# A nanobody against the epsilon subunit of DNA polymerase III

The target is the epsilon subunit of DNA polymerase III, the enzyme's proofreading component, here from Bacteroidota and possibly a single domain.

Target sequence: MQLGREENQWVFYPILPYFSRIFVYYFFIMFAIVDIETTGGAYDTSRITEIAILRHDGQKVIDSYQTLINPKCWIPGFITQLTGIDNQMVRDAPTFEEIADDVRRMTQNAAFVAHNVTFDYGFVRREFGRLDEYFDRDTLCTVRLSRKIFPGYKSYSLGNICRDLQIQHTNHHRAMGDAAATTLLFELLLQHDKQGLLKGWIL

Starting nanobody: QVQLVESGGGLVQAGDSLRLSCAASGRTSSLTIMGWFRQAPGKERERVASIFLRSGFTDYADSVKGRFTISRDNAKRTLYLQMNTLKPEDTAVYYCAARDEDYDLYWGQGTQVTVSS

Modelled complex:
């Protein structure tokens, strides 16, 4: 079904084979909608404790990934109160180094999408930097897009904009709940993008 | 604060090739994506091709796939559109466009491409 439909729009390949008449493939943009939880707000000194990534083809989610992450440092009590993630939950979780391959796979050949993308992208880049790897992706910010496509709201925080746009948002401050809400917001942004800020450029 | 200037349009015959150029100036470091759009008389402006400036990922309208190639020269701040196997249907004003990190759009003045049969 998905493969049959996609034989006119095949999975992205890095190079075109010289026998292209044998099979047809297309380049099309993918999206990785990312949300994280952290030990604090400063990516220079704080670490990721949870990540969720939803891989999206512009129509629907096609893959998902979620894990707790051992930050190798203490989680402050107020972070535990906010996120529900405590030091015992992450004690036996993999480290970022141990899941870096999954993050690479889920974000490769995709725009990195997040609500306030500077935050999530900054943390992910910093974690890869600690592994001596330069992590580089095109980014899309659902806050900035929402301000352009749905102007006039008082707050564009994920919780508030989801409430005002009647988007279901459960498990606040947990990565998969927030990533799922961001994905629904992203789909709504695509549907209402009359100026062509996304669809006009990256169909 | 970004200026885009197209060049390279003209009159050609069906089957010919043509290369359009777009020179970008001003605050070009904030640009995230560039592209080519076209507008035929009496029709709406449509996307032809786009390129993400950081990754180099490209996308094309179905009508030009396999015939047109978008590319850029970062040193010269120039965007290109190589148009091969031109058809009369490709006749239009071609516009260079760019979008910055705040989703503001910039447009060039356009360059006419006319393909005779």
């Amino acid at each position: 079904m998905q493969l049959g439909r996609e034989e006119n729009q095949w999975v992205f390949y890095p190079i075109l084979p010289y026998f292209s008449r044998i099979f047809v493939y297309y380049f099309f943009i993918m999206f990785a909608i990312v949300d994280i939880e952290t030990t604090g707000g400063a990516y220079d000194t704080s670490r990721i404790t949870e990540i969720a990534i939803l891989r999206h083809d512009g129509q629907k989610v096609i893959d998902s990934y979620q894990t707790l992450i051992n930050p190798k440092c203490w989680i402050p009590g107020f972070i535990t109160q906010l996120t529900g993630i405590d030091n015992q939950m992450v004690r036996d979780a993999p480290t970022f180094e141990e899941i870096a391959d999954d993050v690479r796979r889920m974000t490769q050949n995709a725009a990195f999408v997040a609500h306030n993308v500077t935050f999530d992208y900054g943390f992910v880049r910093r974690e890869f930097g600690r592994l001596d790897e330069y992590f580089d992706r095109d980014t899309l910010c659902t806050v900035r897009l929402s301000r352009k496509i749905f102007p006039g709201y008082k707050s564009y925080s994920l919780g508030n904009i989801c409430r005002d746009l009647q988007i279901q948002h459960t498990n606040h401050h947990r990565a998969m709940g927030d990533a799922a809400a961001t994905t629904l917001l992203f789909e709504l942004l695509l549907q209402h993008d009359k100026q062509g800020l996304l669809k006009g450029w990256i169909l | 604060q970004v200026q885009l200037v197209e060049s390279g349009g003209g009159l050609v015959q069906a089957g010919d090739s043509l290369r359009l150029s777009c020179a970008a100036s001003g605050r070009t470091s904030s640009l995230t994506i560039m592209g080519w759009f076209r507008q035929a008389p009496g029709k709406e402006r449509e996307r032809v091709a786009s390129i993400f400036l950081r990754s180099g990922f490209t996308d094309y309208a179905d009508s030009v796939k396999g015939r047109f190639t978008i590319s850029r020269d970062n040193a010269k701040r120039t965007l290109y559109l190589q148009m091969n196997t031109l058809k009369p249907e490709d006749t239009a004003v071609y516009y260079c466009a760019a979008r910055d990190e705040d989703y503001d759009l910039y447009w060039g003045q356009g360059t006419q491409v006319t393909v005779s049969s």

The site combines the target's greasy patches around Ile29 and Trp201, a charged loop from Asp136 to Asp138, and a helix bearing Arg144 and Lys148. Numbering is sequential along each chain, with no antibody scheme.

Every structure and every change in binding here is computed, and none is measured. Each mutant is compared with the working design, the best so far, which changes only when a mutant beats it. Mutations are always in the binder, and the residues they touch are the target's.

## Polar contacts and the Trp201 patch

The binder's Ser55 hydrogen-bonds to Asp138, and its Asp104 forms a salt bridge with Lys148. Do S55A and D104N enhance predicted binding? No, they reduce it greatly, and no reliable pose emerges. Losing the hydroxyl, the charge or both may be responsible.

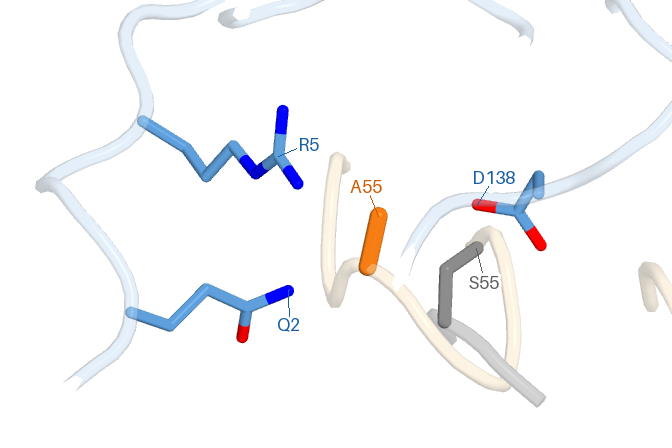
S55A near the target's Asp138, with the old side chain gray, the new one orange and target residues blue. Dashes in these pictures mark polar contacts in a single prediction; the text goes by what most predictions agree on, which may be fewer bonds.

The binder's Asp59 grazes Ile202, Arg99 bonds to Leu197's backbone and lies against Trp201, Asp102 pairs with Arg144, and Leu105 touches Leu197 and Trp201. What happens to predicted affinity with D59L, R99V, D102Q and L105Y? It falls steeply. The complex cannot be modelled convincingly, so no contacts single out a cause.

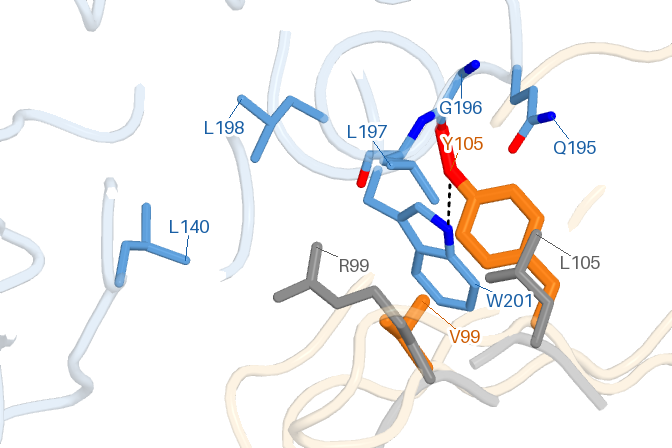
L105Y and R99V beside the target's Leu197 and Trp201.

The binder's Ile33 and Ser50 meet Trp201, Phe52 rests on Ile29, Asp138 and Ile202, and Asp104 pairs with Lys148. Are I33W, S50T, F52Y and D104V likely to reinforce the interaction? No, it is likely undermined severely, with no trustworthy pose. Three side chains grow close together, so crowding is plausible, though a salt bridge also goes.

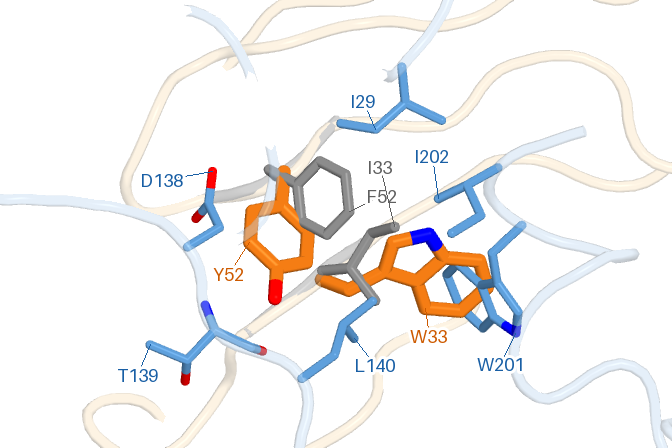
F52Y and I33W overlaid on the earlier pose, near the target's Ile29, Asp138 and Trp201.

With Asp59 just brushing Phe27, Trp201 and Ile202, and Asp102 paired with Arg144, how would binding shift if the binder took on D59F and D102H? It would likely weaken sharply. The placement becomes uncertain, perhaps because the ring fits poorly or Arg144 loses its partner.

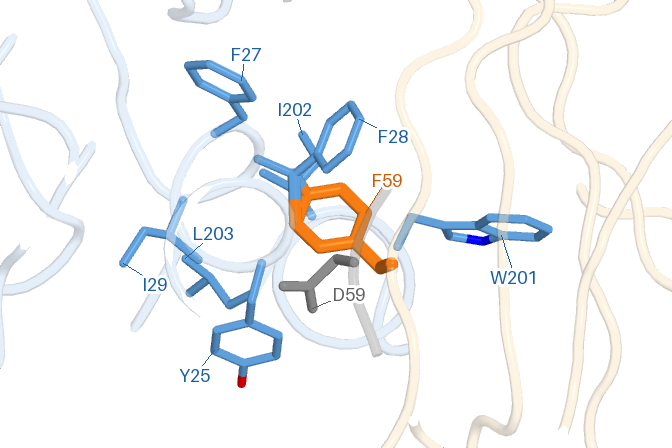
D59F among the target's Phe27, Trp201 and Ile202.

Asp59 still makes little contact, while the binder's Arg99 touches Leu197 and Trp201. Do D59L and R99L enhance predicted binding? Yes, they do, and this mutant becomes the working design. Leu59 settles against Ile202 and Leu99 against Leu197 and Trp201, although the binder's Ser50 and Tyr103 lose some packing. Replacing charges beside greasy surfaces probably helps, since burying a charge means stripping away its water.

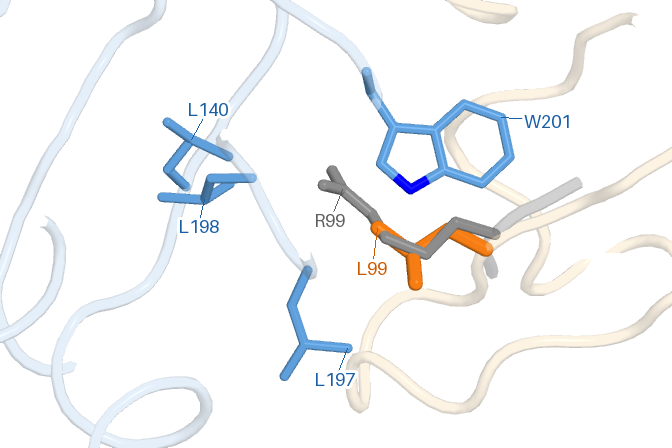
R99L beside the target's Leu197 and Trp201.

## CDR2 and the target's Asp138 loop

The binder's Ser55 now bonds to Asp138 through both side chain and backbone. What change in predicted affinity results from S55R alone? It drops a long way, leaving no dependable pose. Arginine might seem a natural partner for aspartate, but with these neighbours it may lack room to replace serine's short bonds.

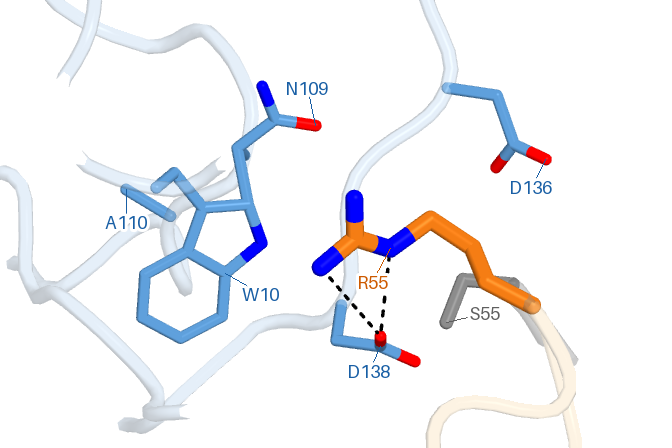
S55R near the target's Asp136 and Asp138.

The binder's Ser50 bonds to Trp201's backbone, Ser55 holds Asp138, Leu59 touches Ile202, and Leu99 covers Leu197 and Trp201. Is the interaction likely to be reinforced by S50D, S55A, L59R and L99V? No, it is likely much weakened, and no convincing complex forms. New charges beside a hydrophobic patch are one possible cause among several.

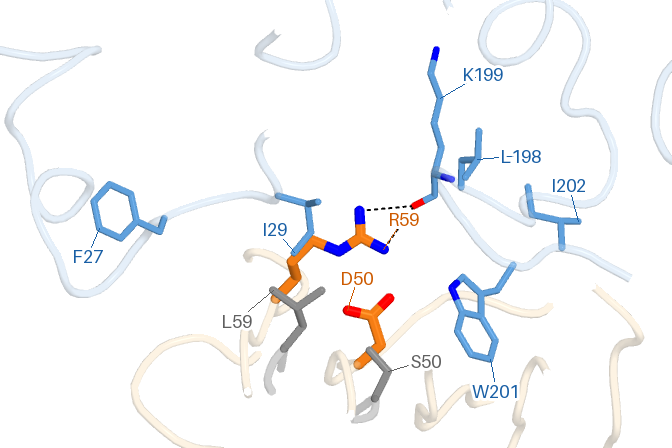
L59R and S50D near the target's Trp201 and Ile202.

The binder's Phe57 lies on Ile29, and Leu59 on Ile202. How would binding shift with F57V and L59D? It would probably weaken greatly. Val57 still reaches Ile29, but Asp59 only skims the surface, and new contacts from the binder's Arg54 to Arg137 and Asp138 do not compensate. Reduced hydrophobic cover is the likely cost.

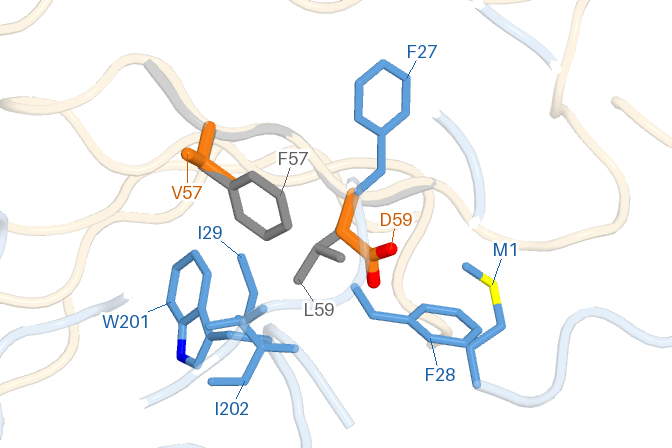
L59D and F57V, with the binders superimposed, near the target's Phe27, Ile29 and Ile202.

The binder's Ile33 touches Trp201, Phe52 spans Ile29, Asp138 and Ile202, Ser55 bonds to Asp138, and Leu99 meets Leu197 and Trp201. Do I33L, F52T, S55R and L99Q enhance predicted binding? Yes, and all four pass into the working design.

The pose shifts. Leu33 covers Gly200 and Trp201, Thr52 hydrogen-bonds to Asp138, Arg55 lies along Asp136 to Asp138, and Gln99 bonds to Trp201 and Leu197's backbone. The binder's Phe37, Arg47 and Ser50 trade contacts with Trp201 for its neighbours. Why is S55R tolerated now? Possibly the smaller Thr52 makes room while taking over serine's bond to Asp138.

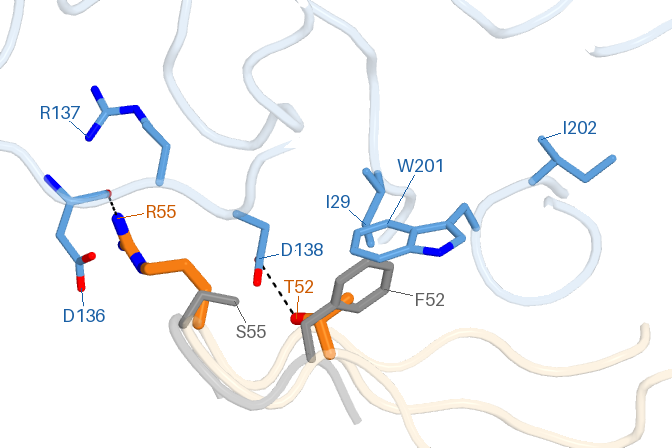
S55R and F52T beside the target's Asp136, Arg137 and Asp138.

The binder's Arg55 bonds to Asp136's backbone despite the like charge of nearby Arg137, and Asp102 pairs with Arg144. What do R55E and D102W do to predicted affinity? It falls. Glu55 loses that bond and sits near the negative Asp138, while Trp102 leans on Arg144 without a salt bridge. Both changes plausibly worsen the charge match.

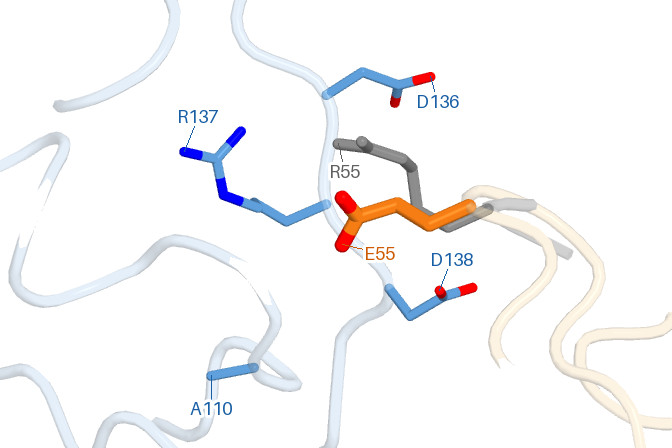
R55E beside the target's Asp136, Arg137 and Asp138.

## Around the target's Ile29, Trp201 and Arg144

The binder's Ser50 bonds to Gly200's backbone. Its Tyr103 nestles against Leu140, Arg144 and Leu145 and bonds to Cys141's backbone. Are S50H and Y103K likely to reinforce the interaction? No, it is likely undermined badly. The binder docks differently: His50 keeps the Gly200 bond and touches Phe28, but Lys103 leaves the helix and merely grazes the target's Asp57. Lysine probably suits that greasy, positively bordered surface poorly.

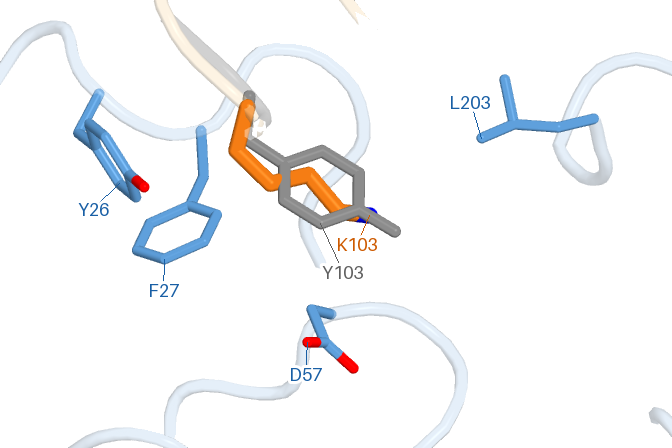
Y103K, with the binders superimposed, near the target's Phe27 and Asp57.

Leu33 covers Gly200 and Trp201, while Phe57 touches Ile29 and Asn109. How would binding shift if the binder took on L33I and F57R? It would likely weaken a great deal. The pose moves, Ile33 keeps only Trp201, and Arg57 scarcely reaches Asp138. The binder's Arg55 gains a salt bridge to Asp138, but lost packing and lost backbone bonds to Gly200 and Ile202 apparently matter more.

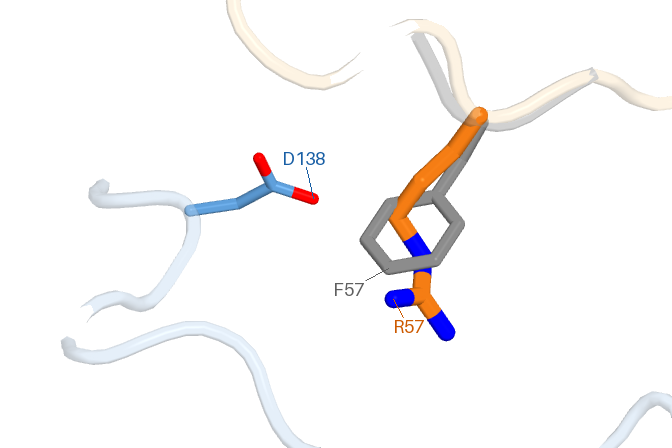
F57R, with the binders superimposed, near the target's Asp138.

The binder's Gln99 hydrogen-bonds to Trp201 and Leu197's backbone. Does Q99Y enhance predicted binding? No, it reduces it drastically, and no reliable pose remains. Arginine, leucine and glutamine have all fitted here, so the rigid ring is a likelier problem than lost hydrogen bonds alone.

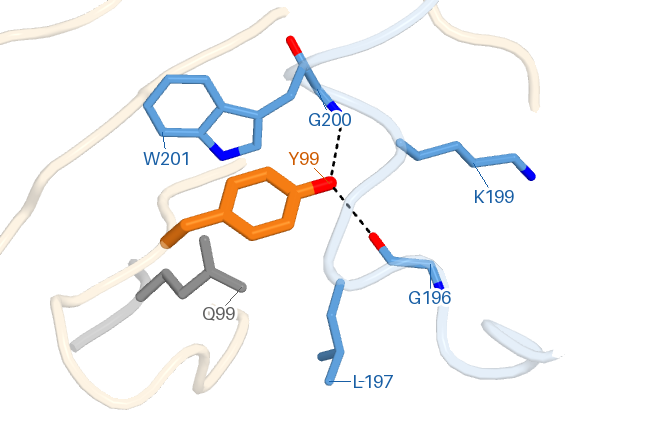
Q99Y near the target's Leu197 and Trp201.

The binder's Phe57 rests on Ile29 and Asn109. What change in predicted affinity follows F57L? It rises, and Leu57 joins the working design. It keeps both contacts and adds Ala110, suggesting that a branched hydrocarbon of this length fits better than a flat ring.

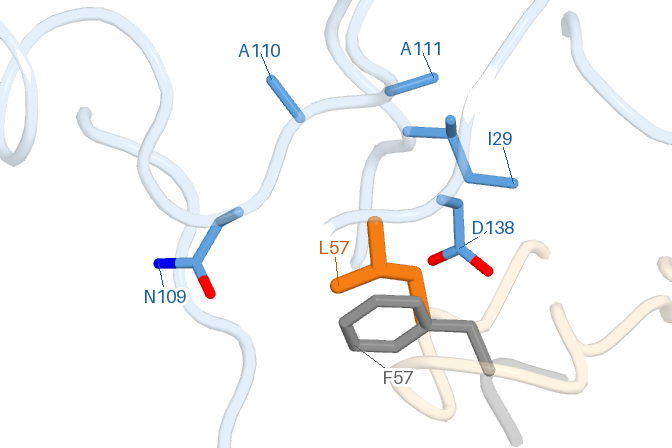
F57L among the target's Ile29, Asn109 and Ala110.

The binder's Arg54 runs along Asp136 to Asp138, forming a salt bridge with Asp136, and Thr58 touches Gln2. Is the interaction likely to be reinforced by R54I and T58H? Yes, it likely is, and both are carried forward. Ile54 keeps the packing and a backbone bond to Asp138, while His58 meets Phe27. The binder's Leu53 and Asp102 gain backbone bonds to Asp138 and Lys148 respectively, though Arg55 loses its bond to Asp136's backbone. A closer overall fit seems to outweigh the lost salt bridge.

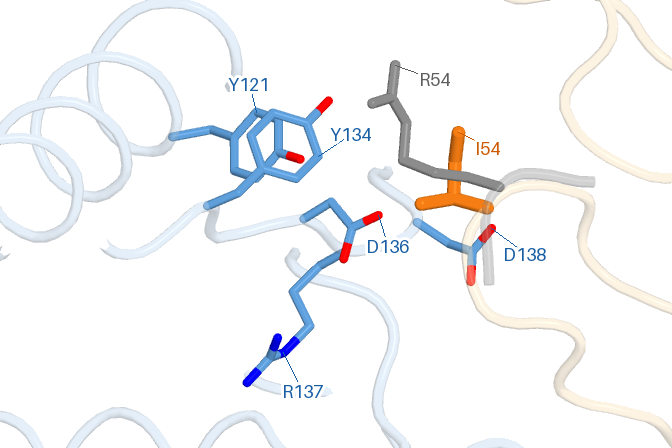
R54I beside the target's Asp136, Arg137 and Asp138.

## The CDR2 strand and the CDR3 tip

Ile54 lines the Asp138 loop, Leu57 meets Ile29, Asn109 and Ala110, and Asp102 holds Arg144 and Lys148. Leu59 now reaches Phe28, Ile29 and Trp201 to Leu203. How would binding shift if the binder took on I54Y, L57S, L59N and D102T? It would probably weaken sharply. Tyr54 bonds to Tyr134 and Asp136, and Asn59 to Ile29's backbone, but positions 54, 57 and 59 all lose packing, and Thr102 hardly engages the helix. The new hydrogen bonds appear to be a poor exchange.

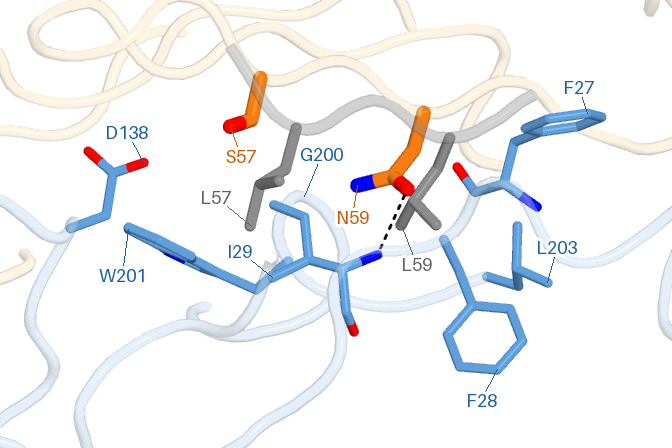
L59N and L57S near the target's Phe28, Ile29 and Trp201.

The binder's His58 touches Phe27, while Asp102, Tyr103 and Asp104 grip the Arg144 helix. Do H58D, D102Y, Y103R and D104S enhance predicted binding? No, they cut it heavily, with no credible pose. Removing both acids and adding an arginine probably sets CDR3 against the helix's positive charge.

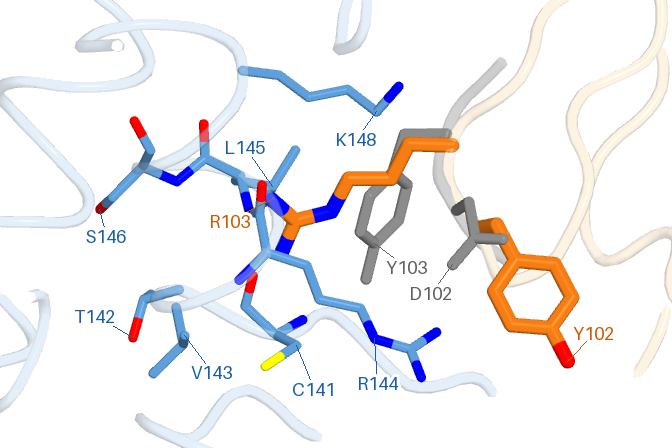
Y103R and D102Y overlaid on the earlier pose, near the target's Arg144, Leu145 and Lys148.

The binder's Leu57 covers Ile29, Asn109 and Ala110, His58 touches Phe27, Asp104 pairs with Lys148, and Leu105 meets Leu197. What happens to predicted affinity with L57R, H58Y, D104N and L105I? It falls far. Tyr58 and Ile105 keep their partners. Arg57 bonds to Asn109 and Phe28's backbone but abandons Ile29 and Ala110, and Asn104 retains only a hydrogen bond to Lys148. The backbone bonds from the binder's Leu53 and Asp102 also vanish. Lost packing and charge pairing probably both contribute.

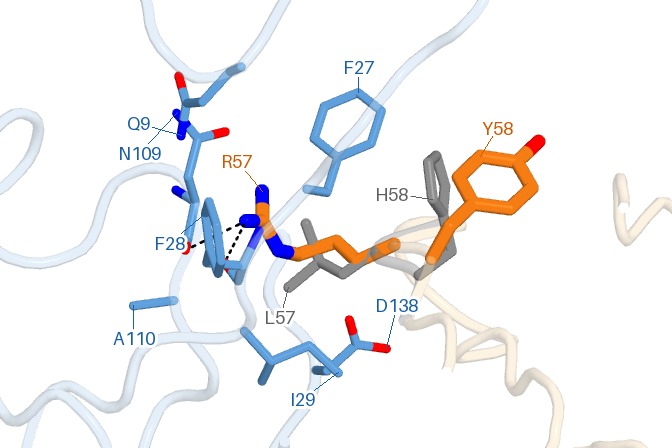
L57R and H58Y near the target's Phe27, Ile29 and Asn109.

## The whole interface

The best design overall carries I33L, F52T, R54I, S55R, F57L, T58H, D59L and R99Q. It is predicted to bind far better than the starting nanobody, with a confidently modelled interface.

Its sequence: QVQLVESGGGLVQAGDSLRLSCAASGRTSSLTLMGWFRQAPGKERERVASITLIRGLHLYADSVKGRFTISRDNAKRTLYLQMNTLKPEDTAVYYCAAQDEDYDLYWGQGTQVTVSS

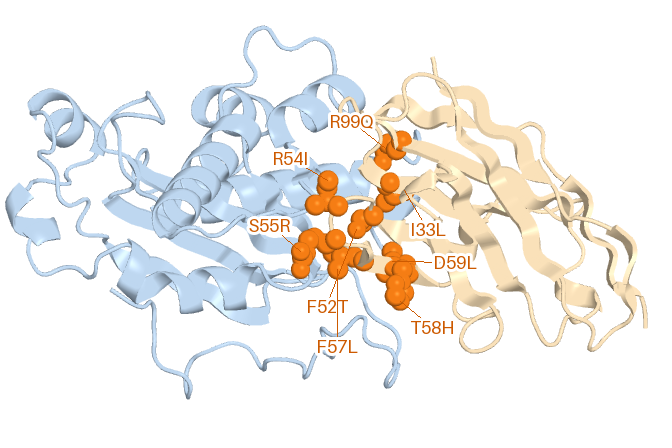
The final complex, with the target pale blue, the binder pale orange and side chains that differ from the start as orange spheres.

What does this target want? The predictions favor leucines at binder positions 33, 57 and 59, covering the target's Trp201 and Ile29 patches, with His58 against Phe27 and Leu105 against Leu197. Beside Trp201, they favor a small Ser50 and a flexible, non-aromatic residue at 99, such as glutamine.

Along the target's Asp138 loop, they favor Thr52 as a short hydrogen-bond partner, with Ile54 and Arg55 for packing and backbone bonds. At the target's basic helix, they favor Tyr103 flanked by Asp102 and Asp104. Every mutant altering that trio fares worse, although each also carries other mutations.

The predictions discourage charged or small polar residues at binder positions 57 and 59, tyrosine at 99, positive charge at 103, and Arg55 in an otherwise unadjusted CDR2. Only Leu57 shows a predicted gain on its own, so the other favorable mutations are best kept in the combinations that introduced them.